Side-chain edits in a minibinder against a Bacillales protein tyrosine phosphatase

Target sequence: MTQFDMKVIPFEAVLNFRDMGGYKTRDGRIVKNGLLYRSAALGKMTQADKVRFETLGVKTIFDYRDEHEARNNPNPTFKDAKYIQIPAKGNHAFEMPTNTGGHNFYKVVSPEMFRDFYAQMPFNNVSFKKLMATIQNPDNLGLVHHCAVGKDRTGIGGALILLALDVPEETIMQDYLETNIYLRPMVERMAQAIQDTFNDHELQQFHALMSAREDYLQAAFDAMDSKYGSKNVFLEQEFGLTTEKRQQLQEYCLC

Starting binder sequence: MRKYKREEVDTLIDDFKAFLDEQMDFLFNVAKAAGVVKEDQWEELRDFLNRKIDEYVESLVED

Modelled complex:
Amino acid sequence: MTQFDMKVIPFEAVLNFRDMGGYKTRDGRIVKNGLLYRSAALGKMTQADKVRFETLGVKTIFDYRDEHEARNNPNPTFKDAKYIQIPAKGNHAFEMPTNTGGHNFYKVVSPEMFRDFYAQMPFNNVSFKKLMATIQNPDNLGLVHHCAVGKDRTGIGGALILLALDVPEETIMQDYLETNIYLRPMVERMAQAIQDTFNDHELQQFHALMSAREDYLQAAFDAMDSKYGSKNVFLEQEFGLTTEKRQQLQEYCLC
Amino acid sequence: MRKYKREEVDTLIDDFKAFLDEQMDFLFNVAKAAGVVKEDQWEELRDFLNRKIDEYVESLVED
């Protein structure tokens, strides 16, 4: 049995929706349920899904998607929830290795490149800055944060929140990797549709890029430590989360 | 090669386009670094990839 309780909330048409509560912090407190949720996109909610969502008491829907994504798959509206949409796209520098070789760029689409992408995503990012500012006001909680499939942008955002709540990195990693369970039907449908067209290397690369992987999130953690020396210095320098502000956040999010 | 009923195709298109959306920023930066697109061609690349998804999945439909 893992130390995680899977807090999946069953929706008919929304994948990867779960409560971020129930995790132990380093000092033995527990993240409260009902305050913080993560998800894939919400736009396909059935009427039954909307009724279930309303029982959660969500005050804020935080959407990492760009305007194109949001127009094509708009979130439902809920009377008591405010909608914040700030694209994580375009808010971070991403540097590729030199000499990628113009028309042969497919040779550099790889897990190594995806690790570099993760390593850069948490820094100088106005979307994550807004997220971390938003959660500091208890009136904004319950908060659901989401992207398209709830893996990458939401994986980073979820990790940032749990770091600020003093959840151990190994626990955060297991929460991130659970995305693979909740996206499996979607990934398997796609893999089946391409299996006769892709060669073995292409299928392997497909699975590597569609998965939450330990090395991806670890690359982000390593970059935080490399740049700032510790996660707490990283949180303070990137998001203004001083020791005092983290303690205030912990006082109302932990029990 | 597996062929699909029309009703199955909409789910597949949605799946592929959701993952394209999730990874679009990564793919654009790879394509830029490779010299395949310019900085102002984000929407052009996205529209191209969406068309390729549509074309591929339509090729799987039963007659």

The site centres on the phosphatase's phosphate-binding loop, C147 to R153. On one side lies a helical surface that includes M186, R189, M190 and A193; on the other are F94, F105, F114 and F117, with D66, H68 and E69 nearby. The 63-residue binder lays its first helix across this site, and its second helix touches the margins. Residues numbered above 63 belong to the target, and the rest to the binder unless stated otherwise.

All structures here are models, and every effect on binding is computed from them rather than measured. Each candidate is made from, and compared with, the best design so far, called the incumbent.

E22Y is predicted to weaken binding severely. In the starting design, E22 reaches into the phosphate-binding loop, hydrogen bonds to the backbone of A148, V149, K151 and D152, and forms a salt bridge with R153. Its carboxylate appears to stand in for phosphate, which a bulky, neutral tyrosine would do poorly. The candidate has no reliable modelled pose.

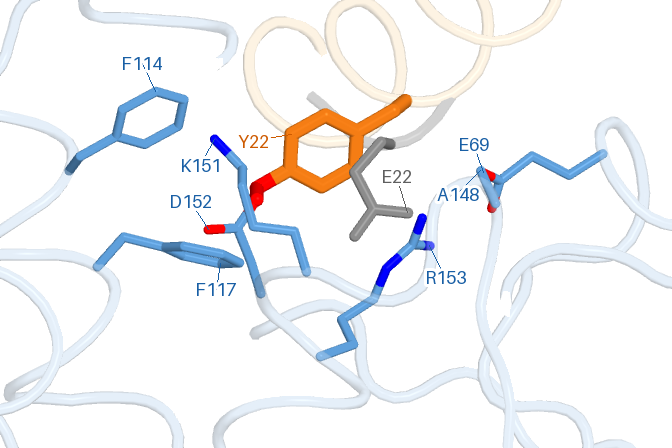
E22Y near target A148, K151, D152 and R153, with the old side chain gray, the new one orange and target residues blue. In every panel, a dashed line is a polar contact in that particular model; the description keeps to bonds found in a majority of the models.

Y4F+E22I+A34E comes out far behind in the prediction. I22 packs against F114 and makes none of the glutamate's polar contacts, while F19 loses its packing on V149, M186 and V187. E34 gives up the alanine's contact with F105, and F4 adds Q192 to its contact with A193. The loss of the carboxylate at 22 is the likeliest cause, although the edits are not separated.

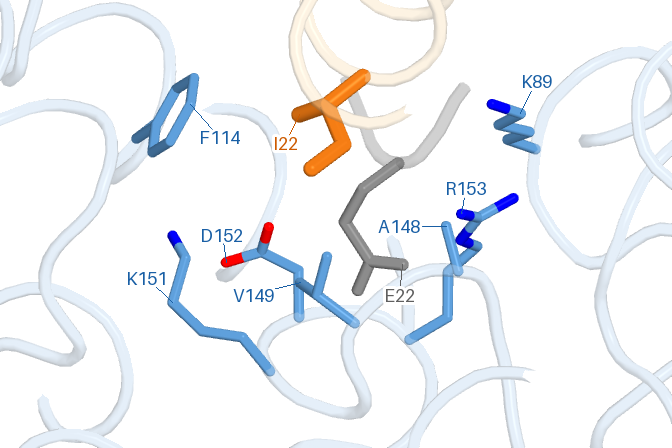
E22I with target F114, A148, V149 and R153.

Q23E is expected to hurt greatly, and no dependable pose emerges. Q23 hydrogen bonds to the backbone of L209. Glutamate has nearly the same shape, but it cannot donate a hydrogen bond to a carbonyl, and it adds negative charge beside E22 and near D152. Either difference could contribute.

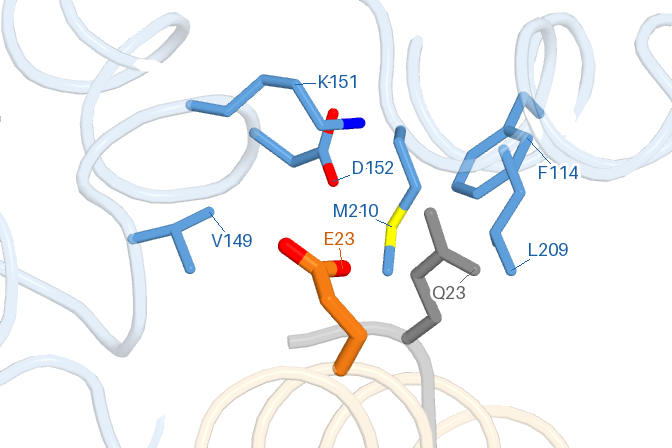
Q23E with target K151, D152 and L209.

With F26M, the binder is predicted to bind much more weakly. F26 sits in a hydrophobic pocket formed by F94, V109, M113, F114 and F117, and the methionine variant cannot be placed with confidence. Hydrophobicity alone seems insufficient here: the pocket probably needs a broad, rigid, nonpolar ring.

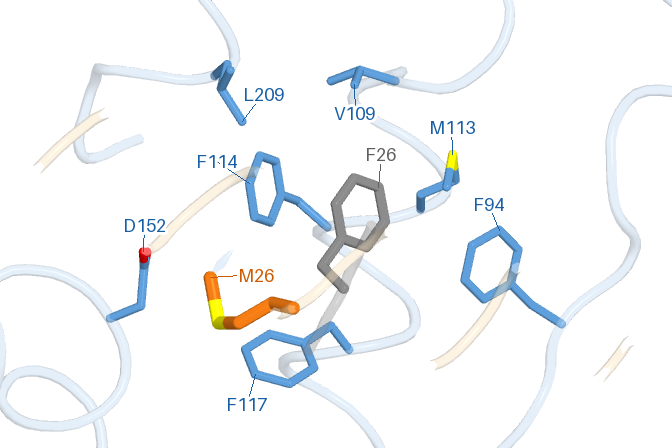
F26M among target F94, V109, M113, F114 and F117.

Y4F+V30N+A33G is predicted to be very damaging. V30 and A33 both rest on M96; after the edits, N30 lies against F94 and G33 has no lasting contact. F4 again reaches Q192 as well as A193. The binder shifts, separating F19 from M186 and V187 and breaking the backbone hydrogen bond between D21 and R153. Less nonpolar surface and a glycine-loosened helix could together explain the result.

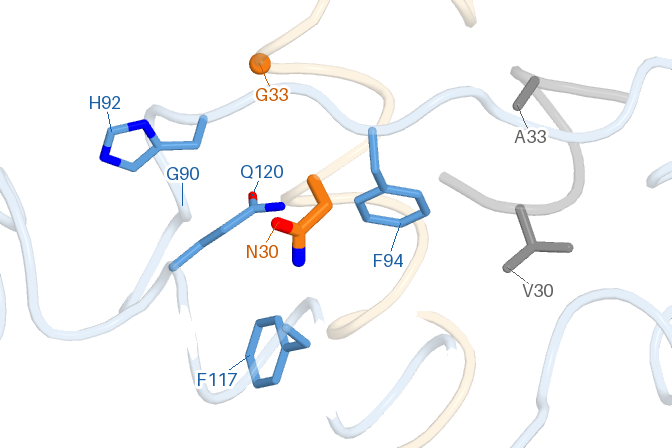
V30N and A33G near target H92, F94 and F117, with the old binder laid onto the new pose.

W42K is predicted to strengthen binding, and this candidate becomes the incumbent. On the second helix, a tryptophan that packed against K89 gives way to a lysine that forms a salt bridge with D66. N29 also gains a hydrogen bond to the G90 backbone. A positive charge plausibly suits this acidic edge well enough to offset two side effects: D25 comes close to the like-charged D66, and L60 loosens from A193.

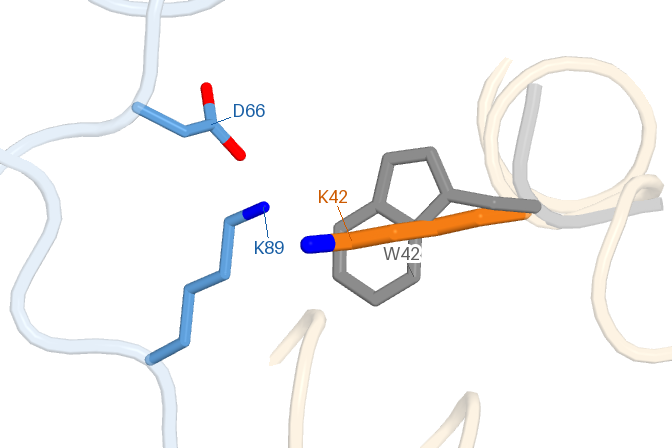
W42K with target D66 and K89.

The prediction puts M1H+F16M+R46H far behind the new incumbent, with no settled pose. M1 only grazes D196, but F16 packs on M190 and I194, and R46 pairs with D66 while lying against H68. Methionine may cover the hydrophobic patch less well, and a mostly neutral histidine is a poor substitute in a salt bridge. Their shares of the loss are unknown.

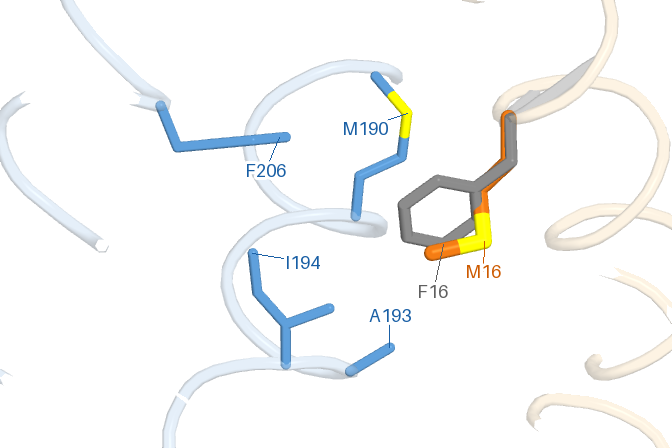
F16M near target M190, A193 and I194, with the variant laid onto the earlier design's pose.

E8Q is predicted to be tolerated, leaving binding about the same. Neither side chain at this first-helix position keeps contact with the target, so the charge probably matters little to the interface. The edit is not carried forward.

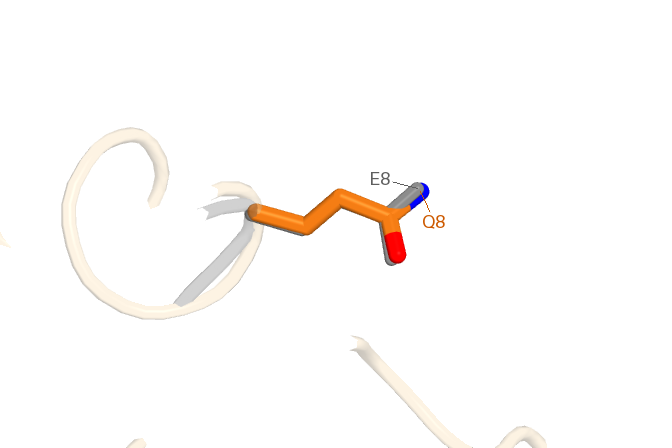
E8Q, with no target residue close enough to be drawn.

A18L+F19M+Q23W is predicted to weaken binding. L18 packs on A148, which alanine only brushed. M19 keeps M190 and M210 but loses the phenylalanine's contacts with V149, M186 and V187. W23 retains the hydrogen bond to the L209 backbone and trades packing on F114 for F206, L209 and M210. The large indole may disturb the seating of the helix, but this candidate cannot single out a cause.

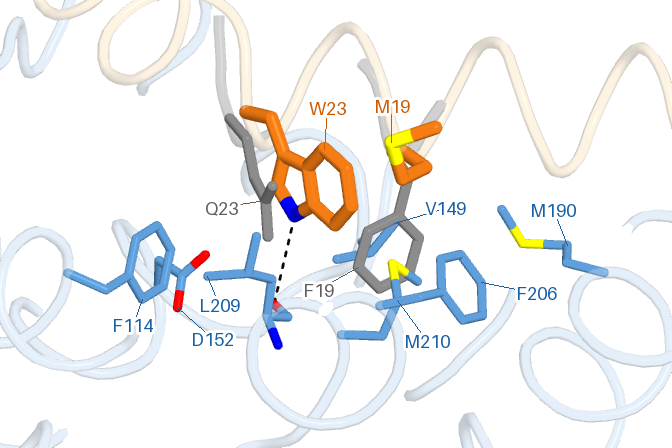
F19M and Q23W with target V149, M190, F206, L209 and M210.

For L12N+E22R+V30F, far weaker binding is predicted, and the model finds no convincing placement. L12 had packed on R189 and A193, and V30 on F94, F105 and M113; the first becomes polar and the second much bulkier. Arginine at 22 would also bring positive charge to R153 and a loop suited to anions, which is probably damaging enough by itself.

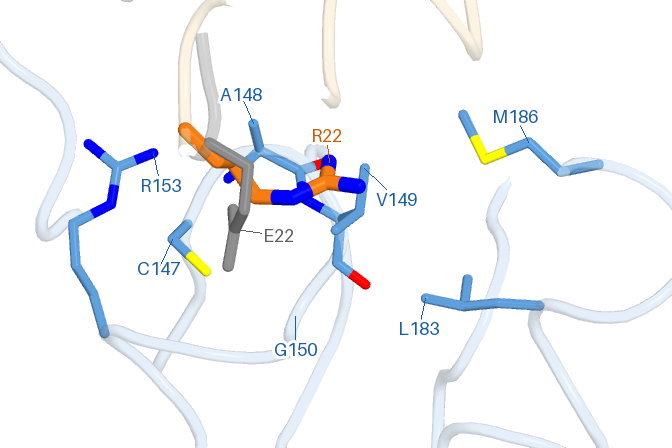
E22R near target C147, A148, V149 and R153, with the variant laid onto the earlier design's pose.

F16V+Q23V+L60R is expected to hurt badly and also leaves the pose unresolved. Valine offers less surface than F16 to M190 and I194, and its side chain cannot reproduce the hydrogen bond from Q23 to L209. It is also a poor helix former. L60 has only marginal contact with A193, which makes the two valines the stronger suspects.

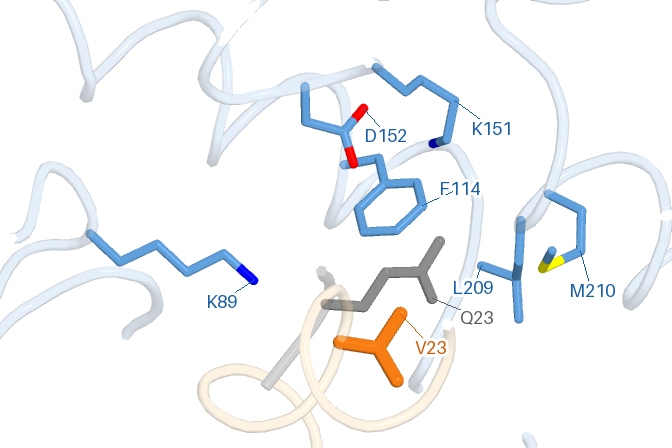
Q23V with target F114, L209 and M210.

Y4F+A18L+F19M comes out ahead in the prediction and replaces the incumbent, retaining K42. L18 now packs on A148, V149 and M186, while M19 keeps all the phenylalanine's partners except V187. At the N-terminus, F4 touches Q192 and A193, and M1 and R2 engage D196. A larger residue at 18 and a more flexible one at 19 may fit together well, though no edit can be credited alone. The same pair fell behind with Y4 and W23, so its value seems to depend on context, perhaps on keeping Q23.

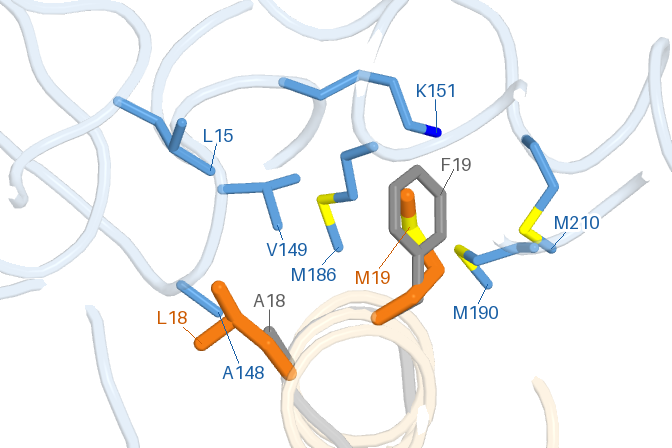
F19M and A18L with target A148, V149, M186, M190 and M210.

D21A+F26H+L45R is predicted to be highly damaging, and its pose is uncertain. D21 lies near the like-charged E69 and makes a backbone hydrogen bond with R153, so alanine might relieve some repulsion. However, histidine brings a smaller, polar ring to the F26 pocket, and arginine puts a charge where L45 packs on F105. These two mismatches plausibly outweigh any relief.

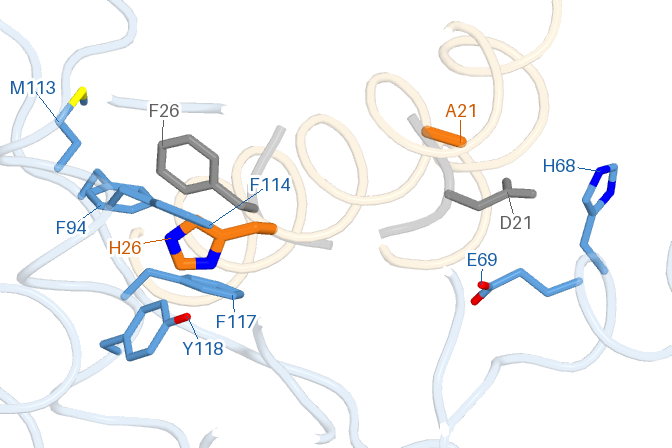
F26H and D21A near target E69, F94, F114 and F117, with the variant laid onto the earlier design's pose.

L18I+Q23D+D25Y is predicted to bind more weakly than the incumbent. I18 keeps A148 and V149 but loses M186. D23 gives up the hydrogen bond to L209 and sits near D152, although it gains a salt bridge with K151. Y25 removes the like-charge pairing with D66, keeps the hydrogen bond to G90 and packs on K89, G90 and F117. The changes at 23 may be the main cost. Unlike the E23 variant, this one keeps a pose, possibly helped by the salt bridge or the tyrosine.

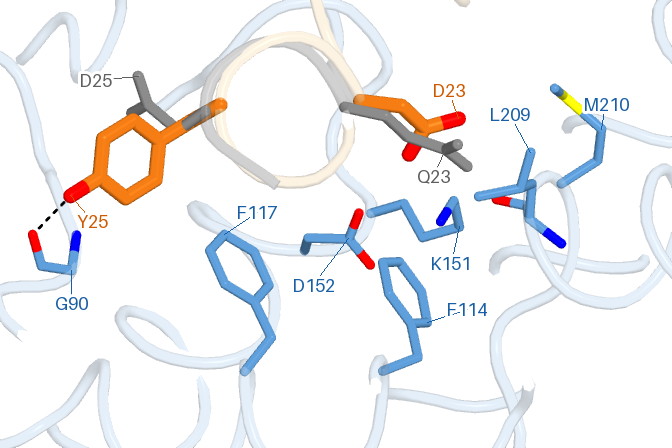
D25Y and Q23D with target G90, F117, K151, D152 and L209.

A large loss of binding is predicted for E22L+D25V+V30Y, which yields no trustworthy pose. Leucine cannot make the polar contacts of E22, the valine side chain cannot hydrogen bond to G90 as D25 does, and tyrosine may crowd the space V30 occupies among F94, F105 and M113. Given the other results at 22, the leucine is the most probable cause.

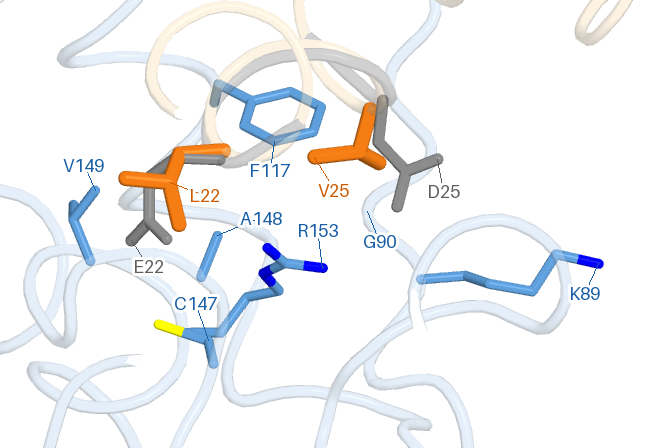
E22L and D25V near target G90, A148, V149 and R153, with the variant laid onto the earlier design's pose.

F4K+D15W+A34H falls far behind in the prediction, without a well-defined complex. Binder D15 forms a salt bridge with R189 and packs on M186 and M190; tryptophan removes the charge and adds considerable bulk. Lysine replaces the ring that rests on Q192 and A193, and histidine may be too large where A34 skims M96, G101, G102 and F105. Any of these could contribute.

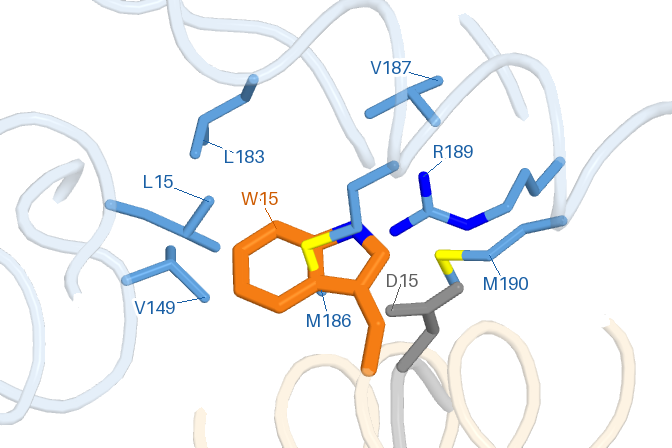
D15W near target M186, R189 and M190, with the variant laid onto the earlier design's pose.

L18D leaves predicted binding essentially unchanged, and the incumbent stays. Aspartate makes only glancing contact with A148, V149, M186 and target K44. Elsewhere, E22 gains packing on K151, while N29 loses its contacts with H92 and F117. The contacts do not explain why losing the leucine costs so little, but the result argues against its packing being the main source of the earlier gain.

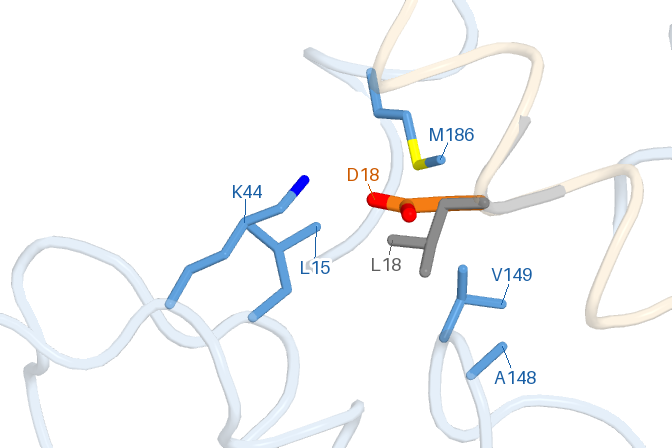
L18D with target K44, A148, V149 and M186.

The best design overall carries Y4F+A18L+F19M+W42K. It is predicted to bind far more tightly than the starting design, and its interface is modelled with confidence.

Final binder sequence: MRKFKREEVDTLIDDFKLMLDEQMDFLFNVAKAAGVVKEDQKEELRDFLNRKIDEYVESLVED

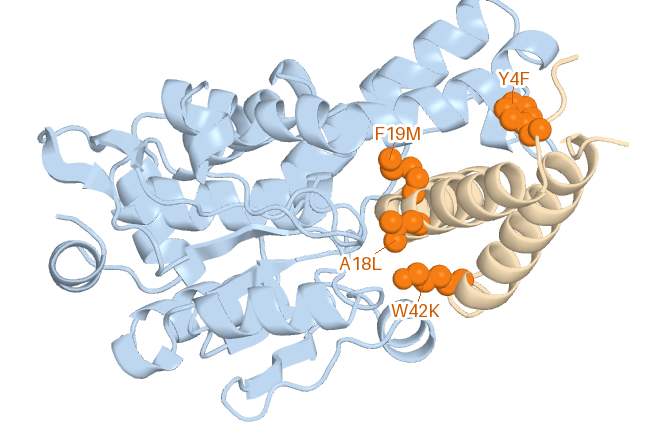
The final complex, with the target pale blue, the binder pale orange and the side chains that differ from the start as orange spheres.

For this target, the predictions favor a helix that places glutamate at 22 in the phosphate-binding loop, a neutral hydrogen-bond donor such as glutamine at 23 beside L209, and phenylalanine at 26 in the aromatic pocket. A single edit at each of these positions causes a large predicted loss. They also favor lysine at 42, facing D66.

Evidence from combined edits is less direct, but it supports hydrophobic residues at 12, 16 and 19 along the surface from M186 to I194, aspartate at 15 opposite R189, and arginine at 46 near D66. It likewise supports small nonpolar residues at 30, 33 and 34 and leucine at 45, around F94, M96 and F105. Positions 8 and 18 tolerate the single edits tested. The changes to avoid are nonpolar, aromatic or positive side chains at 22, an acid at 23, a flexible or polar replacement for F26, and probably added bulk or polarity where the helix lies against the target's hydrophobic patches.